The target, from Galloanserae leucine-rich repeat and death domain-containing protein 1: LVCLRELDISHNAVKEMPESIGELEYLVHLIANNNDISQLPKSITSLRNLQHLDLSENRLKSLPAGLHHLHMLKDINFDGNSLSEPLQDLCRGKQLYPILCYLESANERD

The starting minibinder, 75 residues long: GSINVTVEDGKITIEEEVNGNKRKIVKVDPSVEYSEETIDIIAKFFEHDPELYKKLKKALKEAFKKAEEKVEALQ

The two are predicted to dock like this:
């Protein structure tokens, strides 16, 4: 069993994050900034060990609500995307807790 | 463009060089051992560029094997 802990694909022209990303169960750092990714697969919420997630400067229009279940997260960066307000403005602050709280309450409303 | 592979301290960096200009494509930090499954997952990010996809899969396979051999040699 190979346990990948860090994956850096930043500064490319990646358009999709594959659903199979969820199979990298030991992933701690996912660095994917400066690409063309428009959505995140639901399986990203299976990355239980994820601590650092950088998806800044992509084309995301939404975030999976299940991200609030990733209890190991320490740093997230979604700045420079196309998220609806107020979520995009929250992401400019780069404060983990406000973003996760927003996602949790948005999930409960709908 | 040519593919450059660097393996240091178990970390693998794959770069593309075009006319002397280098850019990082992928950097990974595997923890233990080599896996074809892991390579397939990483390469799938680049399936929209078939030429890069093929080059990257080959480079990752070589790099993971080289990293595993280096760890074994230190033991």
């Amino acid at each position: 069993l190979v346990c990948l802990r860090e994956l850096d694909i930043s500064h490319n022209a990646v358009k999709e994050m594959p659903e199979s990303i969820g199979e990298l169960e030991y992933l701690v750092h996912l660095i994917a900034n400066n690409n063309d990714i428009s959505q995140l697969p639901k399986s990203i919420t299976s990355l239980r060990n994820l601590q650092h997630l950088d998806l800044s400067e992509n084309r995301l229009k939404s975030l999976p609500a299940g991200l609030h279940h990733l209890h190991m997260l320490k740093d997230i960066n979604f700045d420079g995307n196309s998220l609806s307000e107020p979520l995009q403005d929250l992401c400019r602050g780069k404060q983990l807790y406000p973003i996760l709280c927003y996602l949790e309450s948005a999930n409960e409303r709908d | 463009g040519s593919i450059n592979v660097t393996v240091e301290d178990g970390k693998i960096t794959i770069e593309e060089e075009v006319n002397g200009n280098k850019r990082k494509i992928v950097k990974v930090d595997p923890s233990v051992e080599y896996s074809e499954e892991t390579i397939d997952i990483i390469a799938k990010f680049f399936e929209h560029d078939p030429e890069l996809y093929k080059k990257l899969k080959k480079a990752l396979k070589e790099a993971f094997k080289k990293a595993e051999e280096k760890v074994e040699a230190l033991q």

The site lies within the target's first 24 residues. The binder's third strand runs alongside the target strand from Glu6 to Asp8 and continues toward the target's Asn12. The binder's first helix covers a largely nonpolar target surface that includes Leu4, Leu7, Ile9, Val14, Pro18 and Leu24.

All structures and binding outcomes here are computed, not measured. Each design edits the template, meaning the best binder so far, and is compared with it.

## Design 1

The edits are Ile25 to Asn and Ile41 to Gln. Ile25, in the third strand, makes a backbone hydrogen bond to the target's Asn12. Ile41, in the first helix, rests against the target's Ser20, Glu23 and Leu24.

Predicted binding is far lower, and no reliable bound structure emerges. Both edits replace hydrocarbon with an amide, which is costly to bury, so either could be responsible.

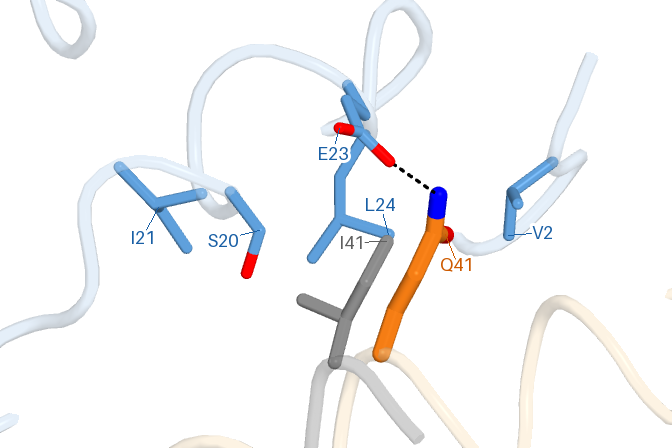
Ile41 to Gln near the target's Ser20, Glu23 and Leu24, with the old side chain gray, the new one orange and target residues blue. The close-ups each come from a single predicted structure, whose polar contacts are dashed; the text follows the consensus of the predictions, so the two can differ.

## Design 2

Ile25, with its backbone bond to the target's Asn12, becomes Leu. Val71, in the second helix and without lasting target contact, becomes Ala.

These edits yield a tighter predicted binder, which becomes the template. Leu25 keeps the bond, and the binder's Lys24 gains a backbone bond to the same Asn12. The binder's Asp29 now reaches the target's Glu6 backbone through its side chain instead of its own backbone. The strand may sit better, though neither edit can be credited alone.

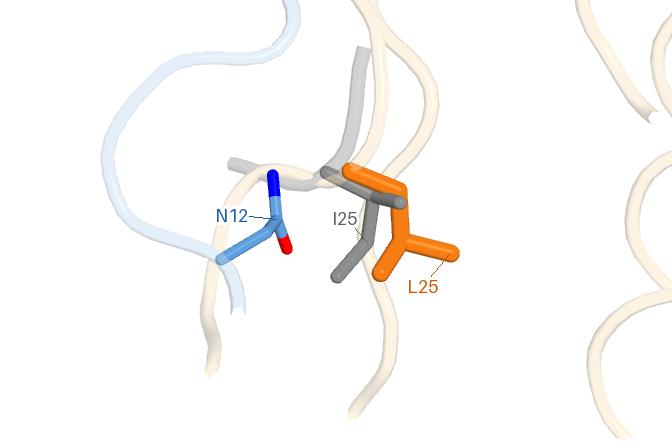
Ile25 to Leu beside the target's Asn12.

## Design 3

The edits are Lys27 to Arg, Asp29 to Gln, Ile41 to Val and Phe45 to Thr. Lys27 pairs backbones with the target's Asp8, and Asp29 bonds to the target backbone at Arg5 and Glu6. Ile41 meets the target's Ser20, Glu23 and Leu24, while Phe45 spans its Leu7, Ile9, Val14, Met17, Pro18 and Ile21.

The prediction is sharply reduced binding. The strands still pair and Val41 still meets the target, but Thr45 reaches only the target's Pro18. Uncovering the nonpolar patch is the likeliest cause.

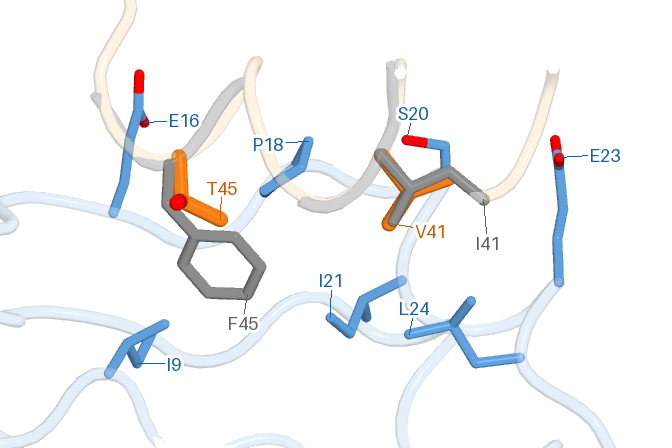
Phe45 to Thr and Ile41 to Val, with the target's Ile9, Pro18, Ile21 and Leu24.

## Design 4

Leu25 becomes Met, Val26 becomes Ala, Asp29 becomes Glu and Phe45 becomes Val. The first three line the target strand and its adjoining loops, with Val26 only grazing target residues 7 to 9. Phe45 covers the nonpolar patch.

Given these edits, the binder is predicted to bind far worse, and the model cannot place it with confidence. Val is nonpolar but much smaller than Phe, so size may matter at position 45, although the strand edits could contribute too.

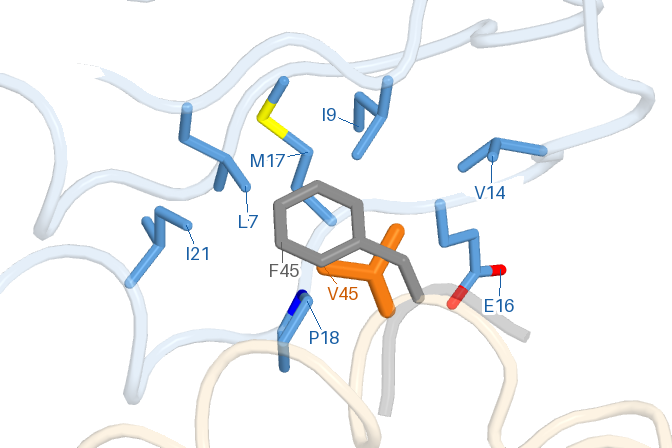
Phe45 to Val among the target's Leu7, Ile9, Val14, Met17 and Pro18.

## Design 5

The edits are Arg23 to Lys, Lys27 to Ser, Glu33 to Asp and Tyr34 to Trp. Arg23 hydrogen bonds to the target's Asn12, and Lys27 pairs with its Asp8. In the loop, Glu33 brushes the target's Leu1 and Tyr34 has no regular partner.

The computed call is unfavorable. Ser27 preserves the pairing, but Lys23 touches the target's Asn12 without bonding, and the binder's Lys24 loses its hydrogen bonds to the target's Ser10. A thinner polar network may explain the decline.

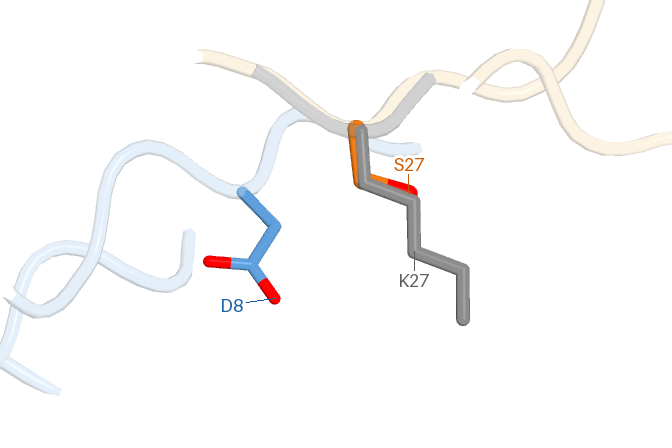
Lys27 to Ser opposite the target's Asp8.

## Design 6

Lys11, in the second strand, forms a salt bridge with the target's Glu6 and becomes Ser. Lys44, in the first helix, leans on the target's Pro18 and becomes Met.

One would expect this variant to bind about as tightly as the template, which stays. The salt bridge disappears, while Met44 keeps the proline contact. Exposed salt bridges often add little, and Met can plausibly stand in for the hydrocarbon stem of Lys.

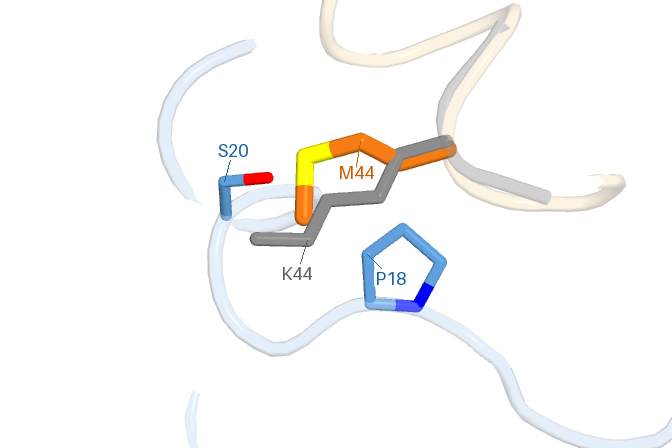
Lys44 to Met near the target's Pro18 and Ser20.

## Design 7

The edits are Lys22 to Leu, Pro30 to Ala, Glu37 to Lys and Glu68 to Lys. Only Glu37, in the first helix, has a notable target neighbor, the like-charged Glu23.

Predicted binding is higher, and all four edits enter the template. Lys37 lies against the target's Glu23 and forms a salt bridge, while the other three stay clear of the target. Turning repulsion into attraction is the natural explanation, though indirect help from the others remains possible.

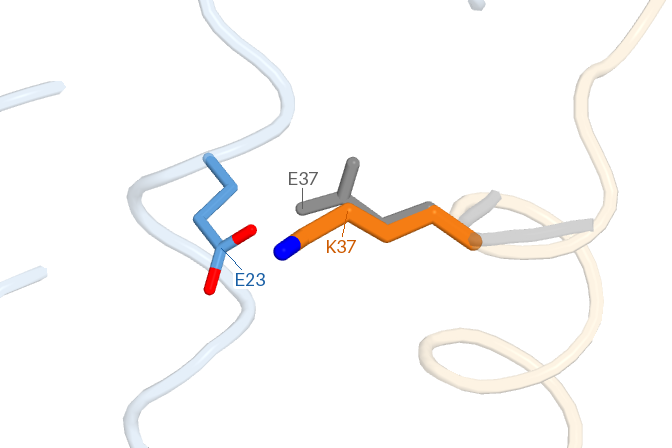
Glu37 to Lys beside the target's Glu23.

## Design 8

Lys11 becomes Tyr, Lys24 becomes Val, Asp29 becomes Asn and Ala63 becomes Gly. Lys11 bridges to the target's Glu6, Lys24 bonds to its Asp8, Ser10 and Asn12, and Asp29 to its backbone. Ala63 is off the interface.

The edits yield a predicted binder roughly equivalent to the template, and are not kept. Val24 gives up the lysine's bonds, but Tyr11 hydrogen bonds to the target's Glu6, and Asn29 bonds to the target backbone at Cys3, Arg5 and Glu6. Either gains offset losses, or Lys24 matters less than its contacts suggest.

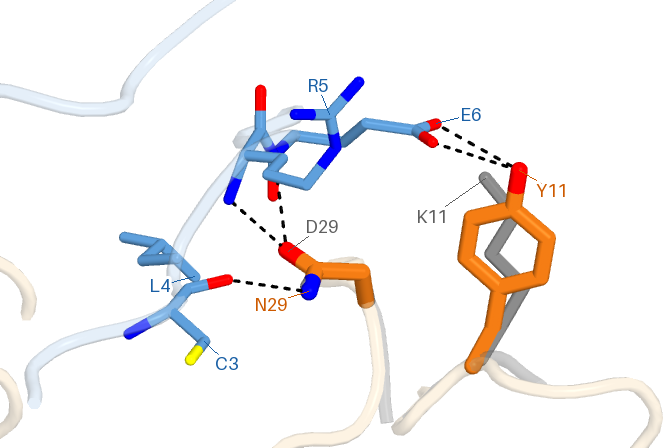
Asp29 to Asn and Lys11 to Tyr, with the target's Cys3, Arg5 and Glu6.

## Design 9

The edits are Lys11 to Arg, Arg23 to Tyr, Asp29 to Tyr and Glu33 to Trp. The old residues bond, respectively, to the target's Glu6, its Asn12, its backbone at Arg5 and Glu6, and its Val2 backbone.

The prediction is reduced binding. Arg11 keeps the salt bridge, but Tyr23 leaves the target, Tyr29 bonds only through its backbone, and Trp33 just grazes the target's Val2. New contacts from neighboring binder loop residues apparently cannot repay the lost hydrogen bonds.

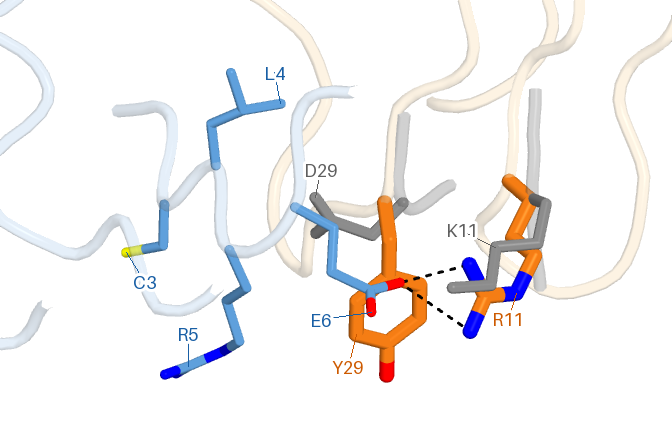
Asp29 to Tyr and Lys11 to Arg, with the target's Arg5 and Glu6.

## Design 10

Val26, in light contact with the target's Leu7, Asp8 and Ile9, becomes Tyr. Lys44, against the target's Pro18, becomes His.

With these edits, the binder is expected to bind much worse. His44 retains the proline contact, whereas Tyr26 presses on the target's Ile9 and the binder's Phe46 loses touch with that residue. Since position 44 accepted Met, crowding by the new ring at 26 is the stronger suspect.

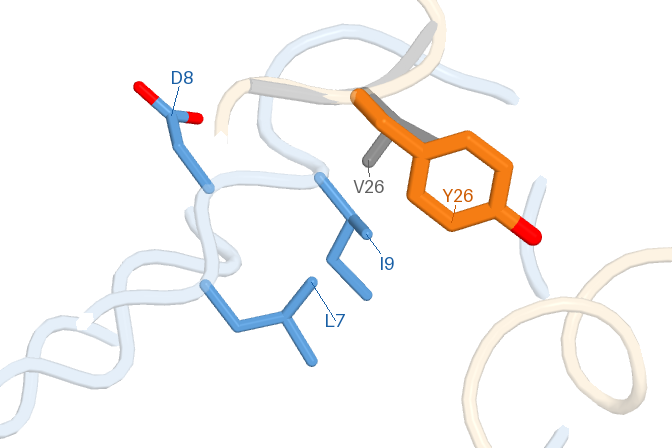
Val26 to Tyr facing the target's Leu7, Asp8 and Ile9.

## Design 11

The edits are Lys24 to Met, Lys27 to Asp, Ile41 to Met and Phe46 to Pro. Both lysines engage the target's Asp8. Ile41 meets the target's Ser20 and Leu24, and Phe46 covers its Ile9, Asn12 and Val14.

The computed call is strongly unfavorable, with no trustworthy complex to inspect. Pro removes an aromatic ring and can distort a helix, while Asp27 would put like charges side by side. Several faults may combine.

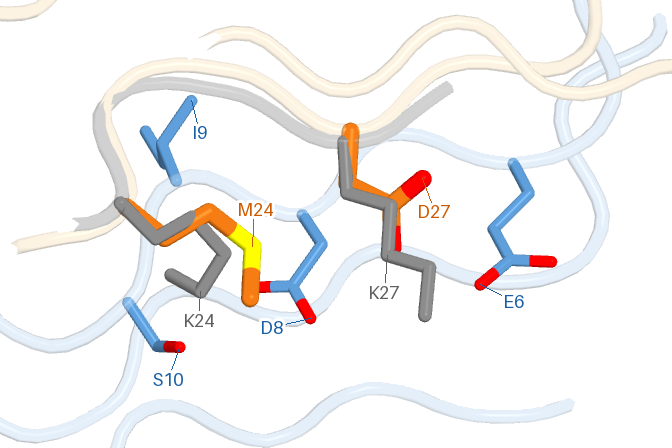
Lys24 to Met and Lys27 to Asp, with the target's Asp8 and Ser10.

## Design 12

Lys24, bonded to the target's Asp8, Ser10 and Asn12, becomes Pro. Asp29, bonded to the target backbone at Arg5 and Glu6, becomes Leu.

One would expect weaker binding from this variant. Pro24 makes only glancing contact, Leu29 bonds through its backbone alone, and the binder's Lys11 loses its salt bridge. Val24 was tolerated alongside Asn29, so the likely problems are proline in a strand, the missing polar side chain at 29, or both.

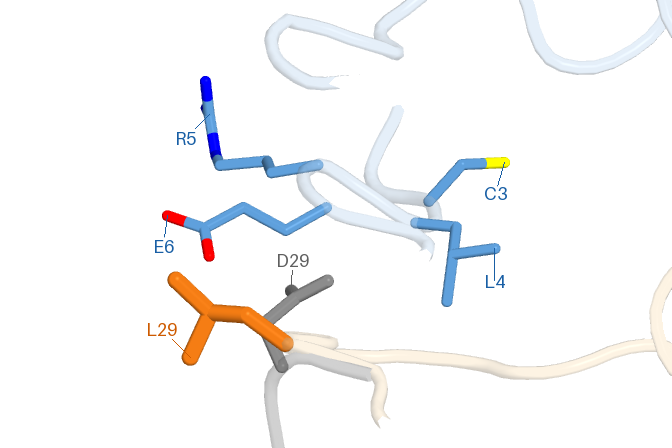
Asp29 to Leu near the target's Arg5 and Glu6.

## Design 13

The edits are Leu25 to Phe, Asp29 to Glu, Val32 to Leu and Thr38 to Ile. Leu25 bonds to the target's Asn12 and Asp29 to the target backbone. Val32 skims target residues 2 to 4, and Thr38 rests on the target's Leu4.

Predicted binding is far lower. Phe25 keeps its bond, but Leu32 loses contact and Ile38 only brushes the target's Leu4. Glu29 brings its charge close to the target's Glu6, and the binder's Lys11 salt bridge goes. Repulsion and poorer packing probably both contribute.

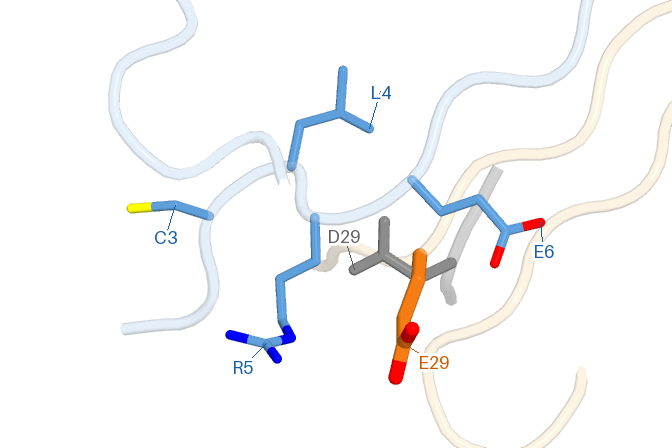
Asp29 to Glu near the target's Arg5 and Glu6.

## Design 14

Val26 becomes Tyr, Lys27 becomes Glu, Val28 becomes Ala and Ile42 becomes Val. Val26 grazes the target strand and Lys27 pairs with the target's Asp8. Val28 and Ile42 both sit against the target's Leu4 and Leu7.

The result is a much looser predicted binder. Tyr26 contacts the target's Leu7, while Ala28 loses that contact and Val42 hardly reaches either leucine. Glu27 stays paired but sits near the like-charged Asp8 of the target. Disturbed packing and repulsion are both plausible causes.

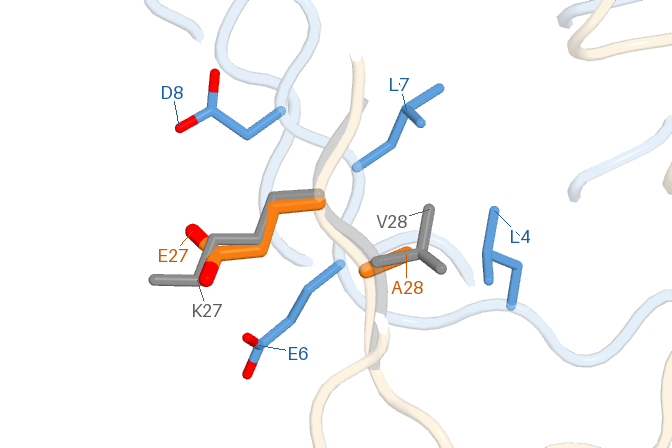
Lys27 to Glu and Val28 to Ala, with the target's Leu4, Leu7 and Asp8.

## Design 15

The edits are Lys11 to Asn, Glu33 to Trp, Lys44 to Ile and His48 to Phe. In order, the old residues contact the target's Glu6, Val2, Pro18 and Ala13 backbone.

Binding is predicted to be essentially unchanged, so the template stays. Asn11 loses the salt bridge and Ile44 keeps the proline contact. Trp33 trades a hydrogen bond for packing against the target's Leu1 and Val2, as Phe48 does against its Ala13 and Val14. These rim positions appear permissive.

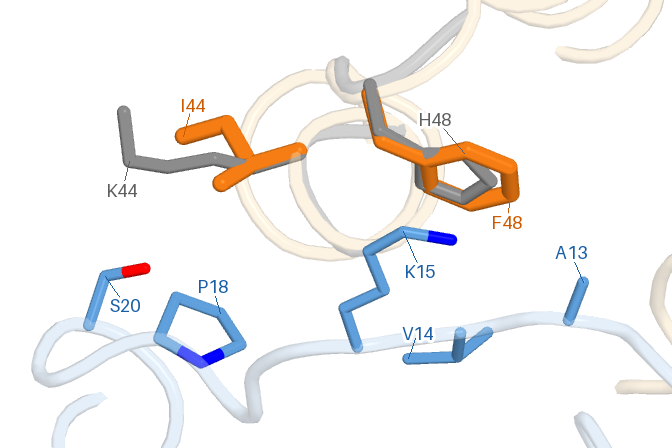
His48 to Phe and Lys44 to Ile, with the target's Ala13, Val14 and Pro18.

## Design 16

Lys11 becomes Tyr, Lys27 becomes Tyr, Asp29 becomes Ala and Lys37 becomes Arg. The old residues engage the target's Glu6, its Asp8, its backbone at Arg5 and Glu6, and its Glu23, respectively.

Given these edits, the binder is predicted to bind worse than the template. Arg37 preserves the salt bridge and Tyr27 lies across the target's Glu6 and Asp8. However, Tyr11 finds no partner, Ala29 has no side chain able to hydrogen bond, and the binder's Lys24 releases the target's Ser10. Lost polar contacts along the strand may be the cause.

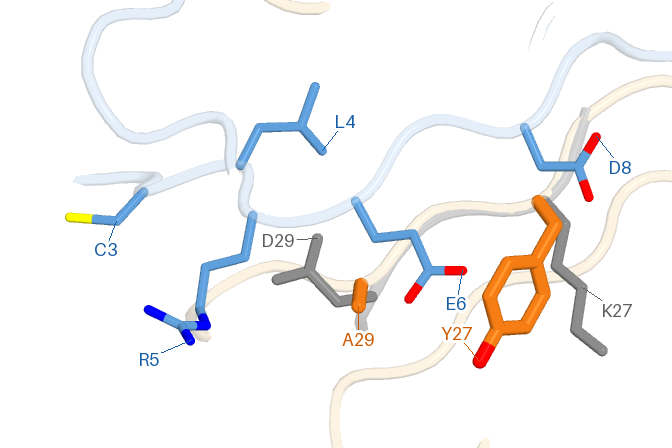
Asp29 to Ala and Lys27 to Tyr, with the target's Arg5, Glu6 and Asp8.

## What the target wants

The best binder overall is design 7: GSINVTVEDGKITIEEEVNGNLRKLVKVDASVEYSEKTIDIIAKFFEHDPELYKKLKKALKEAFKKAKEKAEALQ

It carries Ile25 to Leu and Val71 to Ala from design 2, plus Lys22 to Leu, Pro30 to Ala, Glu37 to Lys and Glu68 to Lys. Its interface is confidently modelled, and its predicted binding is far better than that of the starting binder.

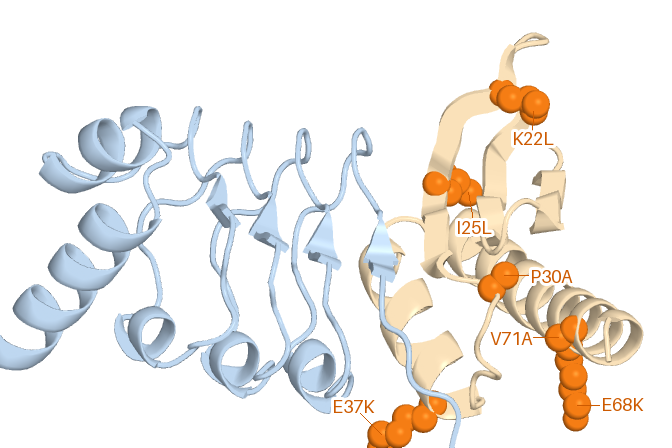
The final complex, with the target pale blue, the binder pale orange and side chains that differ from the start as orange spheres.

Because every design combines edits, preferences at single positions are inferences. The predictions favor a nonpolar binder face, with Phe45 and Phe46 over the target's Ile9 and Val14, Val28 and Ile42 against its Leu4 and Leu7, and Ile41 by its Leu24. They also favor a positive charge at binder position 37, opposite the target's Glu23.

Along the binder strand, they favor backbone pairing at Lys27, Leu at 25, Arg23 bonded to the target's Asn12, and a short polar side chain, Asp or Asn, at 29. Binder positions 11, 33, 44 and 48 appear more forgiving, and Lys24 can give way to Val in at least one combination.

The predictions disfavor shrinking Phe45, a bulky ring at binder position 26, proline at 24 or 46, and acidic side chains that reach toward the target's Glu6, Asp8 or Glu23.